The target was the putative bacterial regulatory protein ENV51_05230: MSSNNQLINVGFGNIVFASRIVAIAIPNSAPMKRFKEDARESGKLIDVTHGRRTRSIIITDSGHIILSAVQPETISQRIGLEASSL

The starting binder was an antibody Fv: VH: QVQLQQSGAELVRPGTSVKVSCKASGYTFTKYYIQWIKQRPGQGLEWIGVIDPKKGITDYNANFKGKATLTADKSSSIVYMQLSSLTSDDSAVYFCARSYYTGTQYLDYWGQGTTLTVSS VL: DVVMTQTPLSLPVSLGDQASISCSSSQSLLDDDDDNDLHWYLQKPGQSPKLLIYKASNRASGVPDRFSGSGSGTYFTLKISRVEAEDLGVYFCSQSWDKPITFGGGTKLEIK

Here is the predicted structure of the unmutated complex.
């Protein structure tokens, strides 16, 4: 399937399957703070910001949370660009 | 106990390169970044950059791009900083310090410092 | 770059006095988790800096309770309730809200 194995760079060469992304959120609310804390405690937090400010919280269908320094708009564009290259 | 042991003082000529080491012990090496800080006499502290020693991924202060190169040897738990094209402005004490790999970046343990003197 | 301004430059005290050091930033240091990304370090003579306070108000492990940090946004204060000889040295504030990490110019706490 053309969309099921698409690979997306989410910063610093870290890669995620586009088909495993449920949502892309911005990190500026109390629900997101709680969500990150819950993921950290359960071992499901993946921080790939390398110490830069988080710009995107990427929610996966496995319940993992990816913290990325890449803007949500840029991740969305990368999904579109990689899908169009099929 | 957490320890960051740095290599000894260096006296070098202008235009040469030097490599400073920072050996980590007493903690899970791959769960912490190593950050590098410059302190010149009579001046404050200046951030050089950071390395994720698990993956070798680096990030630099723009003022040190092309000057500093950070590398890691996971097998020995050592991080290196190479400074190139040395001038007298590079004479300083250099510290390594660690920060946790996620969350707010603060420097909870520091190495003892390495004094670099660049003289003609 | 976020500019950190620290006052005073030098703070002479008698042992047992209260000391207060101020730090201001060129922009808010409040992050998306409502933490202030402001930290305090002490560098004793001939030593490396050591963490005292993280996230504006949290004491690092082993730091006596006579040290307290407060403030939010752009203005922060470190207080020492009763200065002891081991407290002498240079105090630095630092921000980690954005890269590059930047430091205040330092405050030298010394006996008058």
């Amino acid at each position: 399937m053309s969309s099921n194995n698409q690979l997306i760079n989410v910063g610093f060469g870290n890669i995620v399957f586009a088909s495993r992304i449920v949502a892309i959120a911005i990190p500026n609310s109390a629900p997101m703070k709680r969500f990150k804390e819950d993921a950290r405690e359960s071992g499901k937090l993946i921080d790939v910001t390398h110490g830069r400010r988080t710009r995107s919280i990427i929610i996966t269908d496995s319940g993992h949370i990816i913290l990325s320094a890449v803007q949500p708009e840029t991740i969305s564009q990368r999904i579109g660009l990689e899908a169009s290259s099929l | 106990q957490v320890q960051l042991q740095q290599s000894g003082a260096e006296l070098v000529r202008p235009g040469t390169s030097v490599k400073v080491s920072c050996k980590a012990s007493g903690y899970t090496f791959t769960k912490y970044y190593i950050q590098w800080i410059k302190q010149r006499p009579g001046q404050g502290l200046e951030w050089i950059g950071v390395i994720d020693p698990k993956k070798g991924i680096t990030d630099y202060n723009a003022n040190f791009k092309g000057k500093a190169t950070l590398t890691a040897d996971k097998s020995s738990s050592i991080v290196y900083m190479q400074l190139s094209s040395l001038t007298s402005d590079d004479s300083a004490v250099y510290f390594c310090a660690r920060s946790y790999y996620t969350g707010t970046q603060y420097l909870d343990y520091w190495g003892q410092g390495t004094t670099l003197t660049v003289s003609s | 770059d976020v500019v950190m301004t620290q006052t005073p430059l030098s703070l002479p005290v008698s042992l047992g006095d209260q000391a207060s050091i101020s730090c201001s930033s060129s922009q808010s240091l409040l992050d998306d988790d409502d933490d202030n990304d402001l930290h305090w370090y002490l560098q004793k003579p001939g030593q490396s800096p050591k963490l005292l306070i993280y996230k504006a108000s949290n004491r690092a492990s082993g730091v006596p309770d006579r040290f307290s940090g407060s403030g939010s946004g752009t203005y922060f204060t470190l207080k020492i309730s009763r200065v002891e000889a081991e407290d002498l040295g240079v105090y630095f504030c630092s921000q980690s809200w954005d890269k590059p990490i930047t430091f205040g110019g330092g405050t030298k706490l010394e006996i008058k």

The site centred on the target's His50–Gly51–Arg52–Arg53 loop, with Phe12 and Asp47 nearby, and extended past Pro27 and Asn28 to a helix bearing Lys33 and Lys36. Antibody residues carry H: or L: for heavy or light chain and are numbered sequentially along each; unprefixed residues are the target's. All structures and mutation effects came from computational prediction, not measurement.

The first candidate paired H:Tyr33Asn with L:Trp97Asp and was predicted to weaken binding. H:Tyr33 in CDR-H1 had rested against His50 and hydrogen-bonded to its backbone, while L:Trp97 in CDR-L3 lay against Arg53. Losing two aromatic surfaces may have been too much, but no reliable pose emerged to show it.

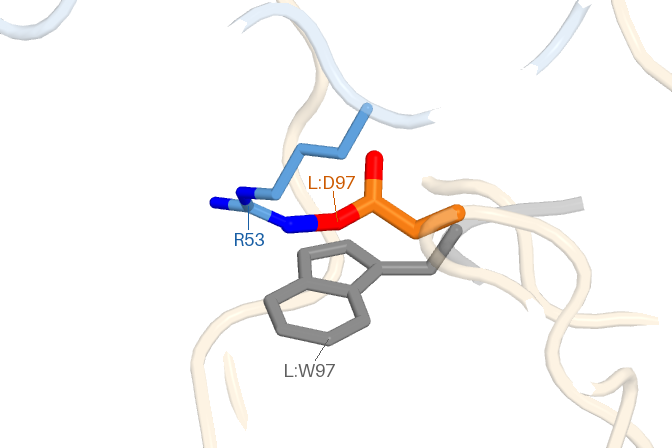
L:Trp97Asp beside Arg53, with the old side chain gray, the new one orange and target residues blue. The close-ups each come from a single predicted structure, whose polar contacts are dashed; the text follows the consensus of the predictions, so the two can differ.

H:Asp59Tyr, in CDR-H2, decreased predicted affinity. It removed a salt bridge to Arg52, and the tyrosine could not be placed with confidence.

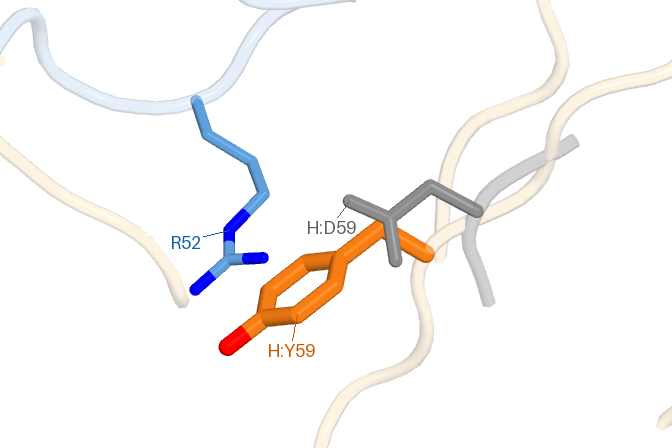
H:Asp59Tyr beside Arg52.

The calculation disfavored H:Gly103Ser in CDR-H3. The glycine had only grazed Asp47 and the serine's position was uncertain, so the contacts offered no explanation.

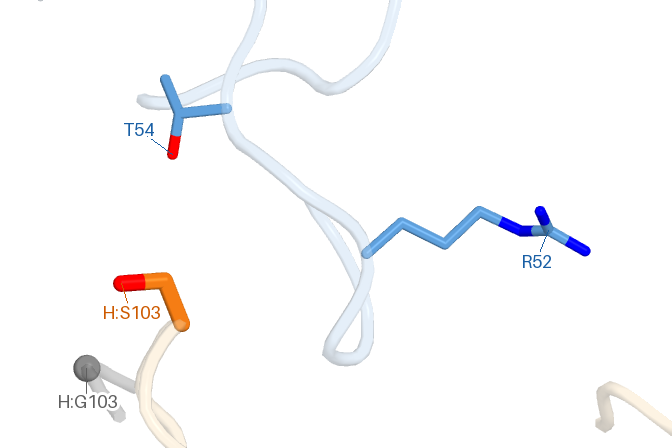
H:Gly103Ser overlaid on the earlier pose, near Arg52 and Thr54.

H:Thr102Lys with L:Asp32Gln was expected to give a weaker binder. H:Thr102 in CDR-H3 had hydrogen-bonded to Asp47, and L:Asp32 in CDR-L1 had leaned on Pro27 and Asn28. The new pose was unreliable, though both mutations made the antibody more positive, plausibly a poor match for this basic site.

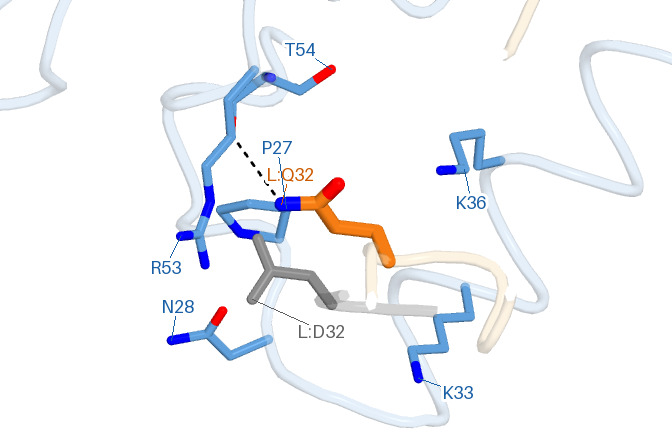
L:Asp32Gln among Pro27, Asn28, Lys36 and Arg53.

Next, H:Asp59Tyr returned alongside L:Lys99Trp, and predicted affinity increased. The CDR-L3 lysine had scarcely reached the central loop, whereas tryptophan covered Phe12, His50, Gly51 and Arg52. H:Tyr59 replaced the Arg52 salt bridge with packing and a hydrogen bond, and L:Asp98 took up that arginine's charge, although hydrogen bonds to Asn14 and Asp47 were lost. Since H:Asp59Tyr alone had been disfavored, the tryptophan probably either drove the gain or enabled the tyrosine. Both entered the working design.

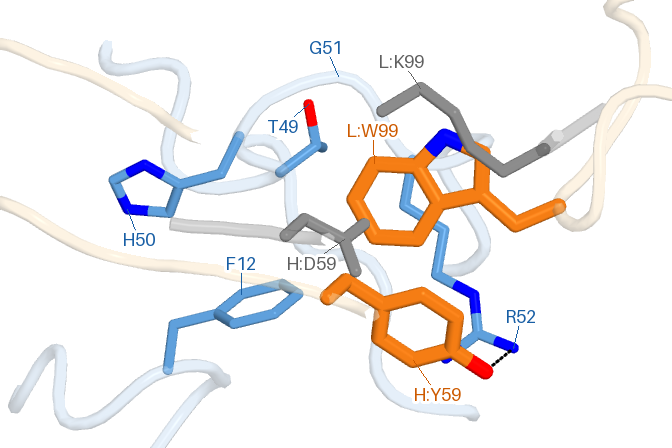
L:Lys99Trp and H:Asp59Tyr with Phe12, His50, Gly51 and Arg52.

Combining H:Tyr33Asp and L:Trp99Tyr was predicted to weaken binding greatly. H:Tyr33 had contacted His50 and Gly51, both also covered by L:Trp99. No dependable pose resulted; a smaller ring and a new charge may have eroded that shared patch.

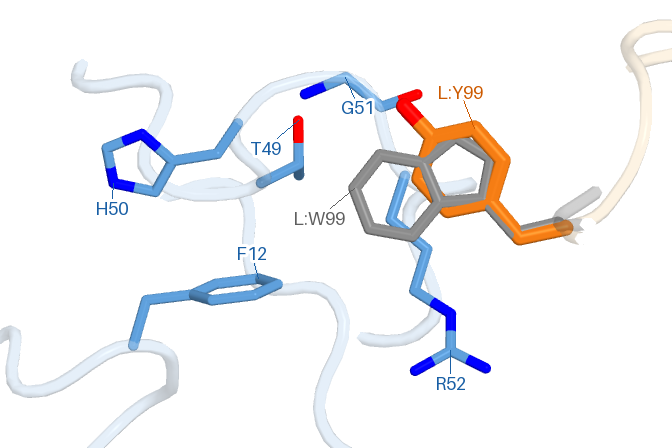
L:Trp99Tyr overlaid on the earlier pose, with Phe12 and Thr49 through Arg52.

With L:Asp33Trp, in CDR-L1, predicted affinity decreased. The aspartate had made a salt bridge to Lys36 and a backbone hydrogen bond to Lys33. Tryptophan gave up the charge without finding a well-defined position.

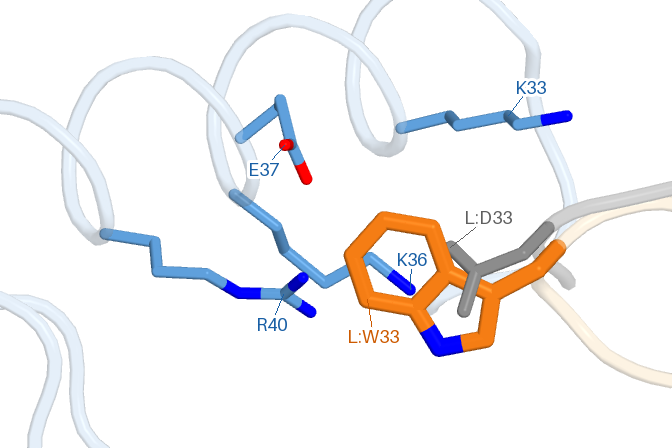
L:Asp33Trp near Lys33, Lys36, Glu37 and Arg40.

A candidate carrying L:Asp32Val and L:Asp98Glu was strongly disfavored. L:Asp32 had sat against Pro27 and Asn28, and L:Asp98 had paired with Arg52 and Arg55. Valine removes a charge and glutamate moves one outward, but with an uncertain pose neither could be singled out.

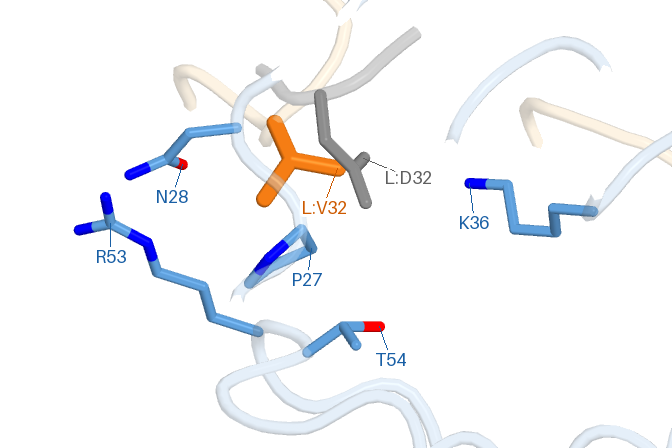
L:Asp32Val among Pro27, Asn28, Lys36 and Arg53.

H:Tyr33Asn, now on its own, was predicted to strengthen binding and was kept. Asparagine gave up the tyrosine's packing and its hydrogen bond to the Gly51 backbone, merely brushing His50. However, H:Tyr101 gained a hydrogen bond to His50 and H:Thr102 settled against Asp47, so the smaller residue may have let CDR-H3 fit better.

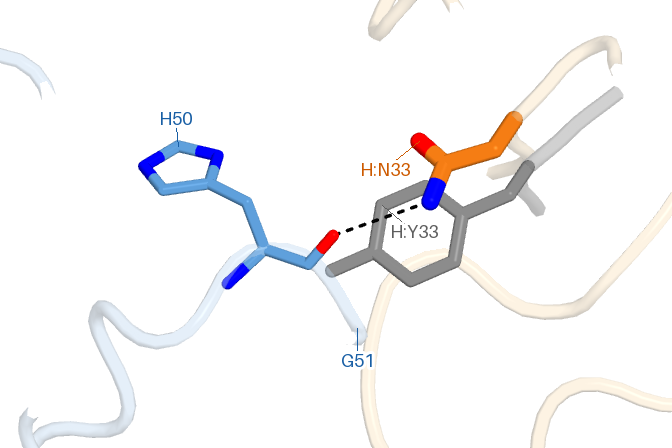
H:Tyr33Asn beside His50 and Gly51.

H:Gly103Phe together with L:Asp34Tyr lowered predicted affinity. Phenylalanine reached Arg40, where glycine had only skimmed Asp47 and Gly51. The CDR-L1 tyrosine traded a Lys33 salt bridge for contacts with Ser29 and Ala30, and H:Tyr101 lost its bond to His50. The added packing apparently did not cover the costs.

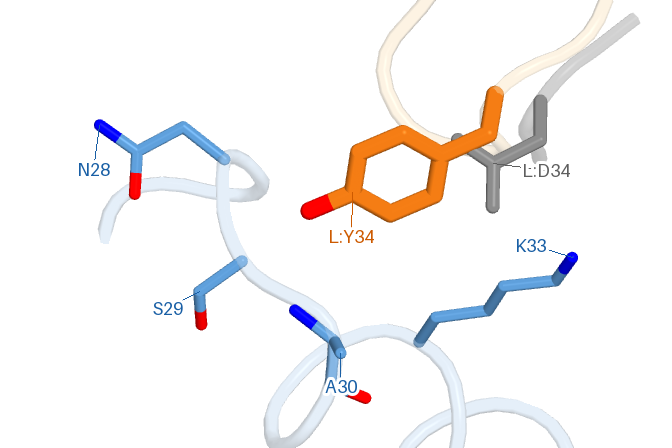
L:Asp34Tyr with Asn28, Ser29, Ala30 and Lys33.

L:Asp33Trp was then tried again, and the calculation favored it. The indole lay across Lys36, Glu37, Arg40 and Leu45, where long side-chain stems and a leucine offer nonpolar surface. Neighbouring L:Asp32 took over the Lys36 salt bridge. The working design differed from the earlier attempt only by H:Tyr33Asn, suggesting that a heavy-chain change could determine what the light chain tolerated. The tryptophan was carried forward.

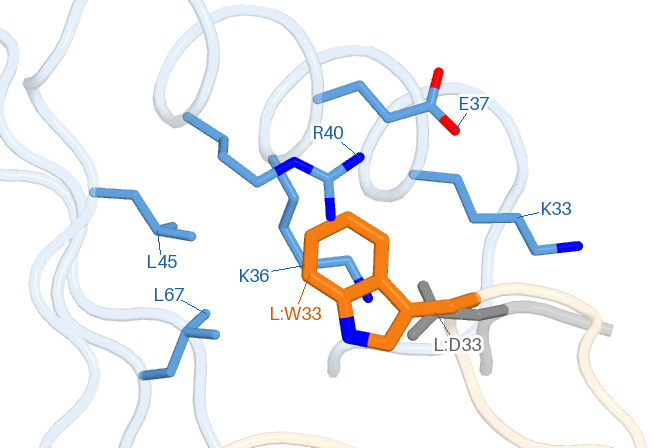
L:Asp33Trp with Lys36, Glu37, Arg40 and Leu45.

The pair H:Asp52Asn and L:Asp32Glu was expected to bind more weakly. H:Asp52 in CDR-H2 had hydrogen-bonded to His50, which asparagine hardly touched. Glutamate kept the Lys36 salt bridge but exchanged one with Arg53 for a hydrogen bond to Thr54. H:Tyr101 regained His50 but lost its backbone bond to Gly51, so even conservative changes seemed to disturb the central loop's hydrogen bonding.

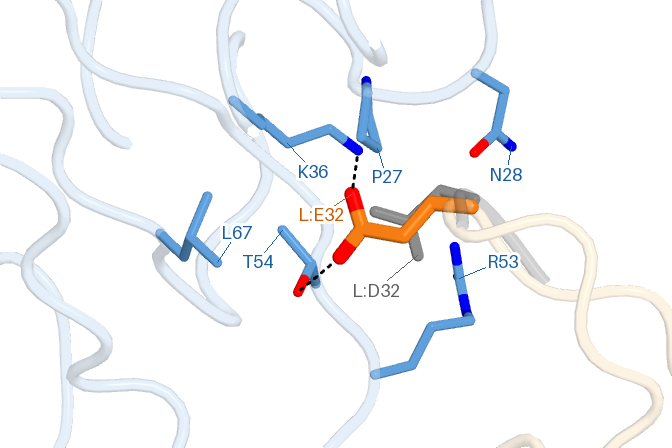
L:Asp32Glu among Pro27, Lys36, Arg53 and Thr54.

H:Ile57Ala with H:Tyr59Leu sharply decreased predicted affinity. In CDR-H2, the isoleucine had packed against Phe12 and His50, and the tyrosine against Arg52. Neither replacement was placed reliably, but alanine lacks the reach and leucine cannot reproduce the tyrosine's hydrogen bond.

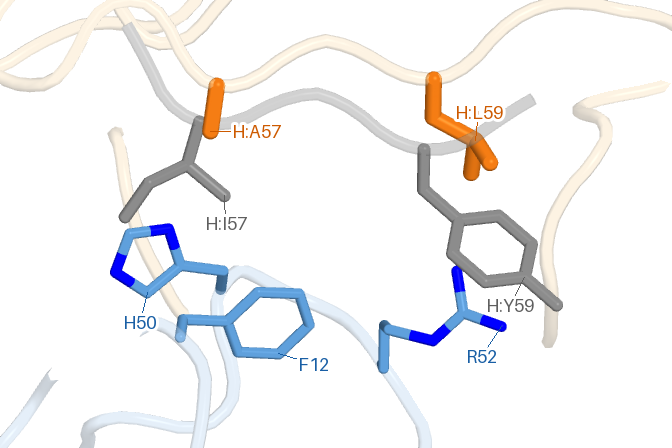
H:Ile57Ala and H:Tyr59Leu with Phe12, His50 and Arg52.

Introducing H:Asp52Gln and L:Trp99Asp was predicted to weaken binding. L:Asp99 formed a salt bridge to Arg52 but abandoned Phe12, His50 and Gly51. Glutamine lost the hydrogen bond to His50, and a bond that H:Asn33 had by then made to the His50 backbone also disappeared. Charge pairing seemed a poor substitute for these contacts.

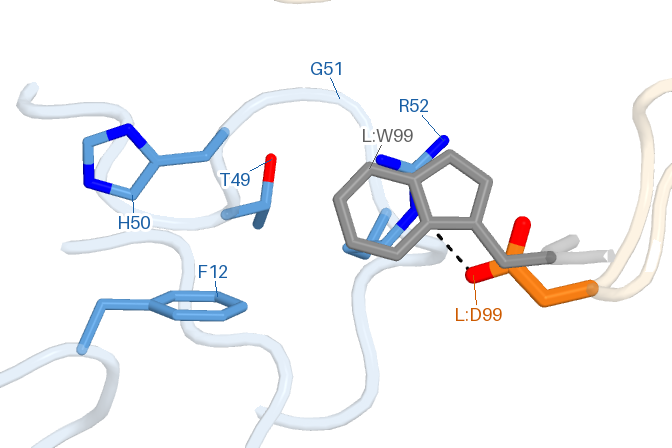
L:Trp99Asp with Phe12, His50, Gly51 and Arg52.

H:Tyr101His with L:Asp34Tyr was expected to make a stronger binder, and both were kept. Histidine preserved the backbone-to-backbone bond to Gly51. L:Tyr34 lost the Lys33 salt bridge but packed along Ser29, Ala30 and Lys33 and hydrogen-bonded to the Ala30 backbone, while L:Asp98 gained a salt bridge to Arg53. The tyrosine's earlier setback may have reflected its partner, H:Gly103Phe, though none of these mutations was tested alone.

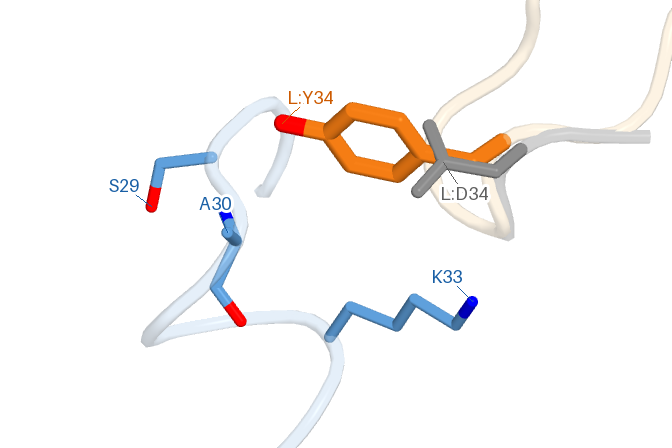
L:Asp34Tyr with Ser29, Ala30 and Lys33.

That candidate was the best overall, with a confidently modelled interface and far higher predicted affinity than the start. It carried H:Tyr33Asn, H:Asp59Tyr, H:Tyr101His, L:Asp33Trp, L:Asp34Tyr and L:Lys99Trp: VH: QVQLQQSGAELVRPGTSVKVSCKASGYTFTKYNIQWIKQRPGQGLEWIGVIDPKKGITYYNANFKGKATLTADKSSSIVYMQLSSLTSDDSAVYFCARSYHTGTQYLDYWGQGTTLTVSS VL: DVVMTQTPLSLPVSLGDQASISCSSSQSLLDDWYDNDLHWYLQKPGQSPKLLIYKASNRASGVPDRFSGSGSGTYFTLKISRVEAEDLGVYFCSQSWDWPITFGGGTKLEIK

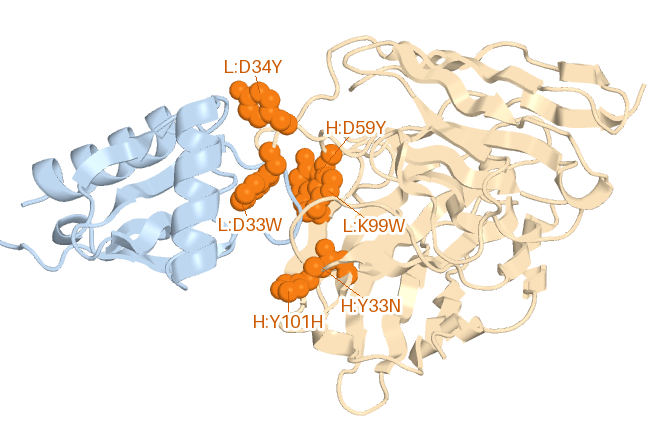
The final complex, with the target pale blue, the binder pale orange and side chains that differ from the start as orange spheres.

Against this target, the predictions favored broad packing around Phe12 and the His50 loop: tryptophan at L:99, isoleucine at H:57, tyrosine at H:59 when accompanied by L:Trp99, and L:Trp97 against Arg53. Short polar side chains at H:33 and H:52 hydrogen-bonded to His50, while the H:101 backbone held Gly51. Along the helix, aromatics at L:33 and L:34 were favored in the right background, with aspartates retained at L:32 and L:98 to meet Lys36, Arg53 and Arg55. The calculation disfavored candidates that shrank L:Trp99 or the CDR-H2 packing residues, replaced the aspartates at H:52, L:32 or L:98, or added a side chain at H:Gly103. Most of that evidence came from paired mutations, and several mutations fared differently once their partners or background changed.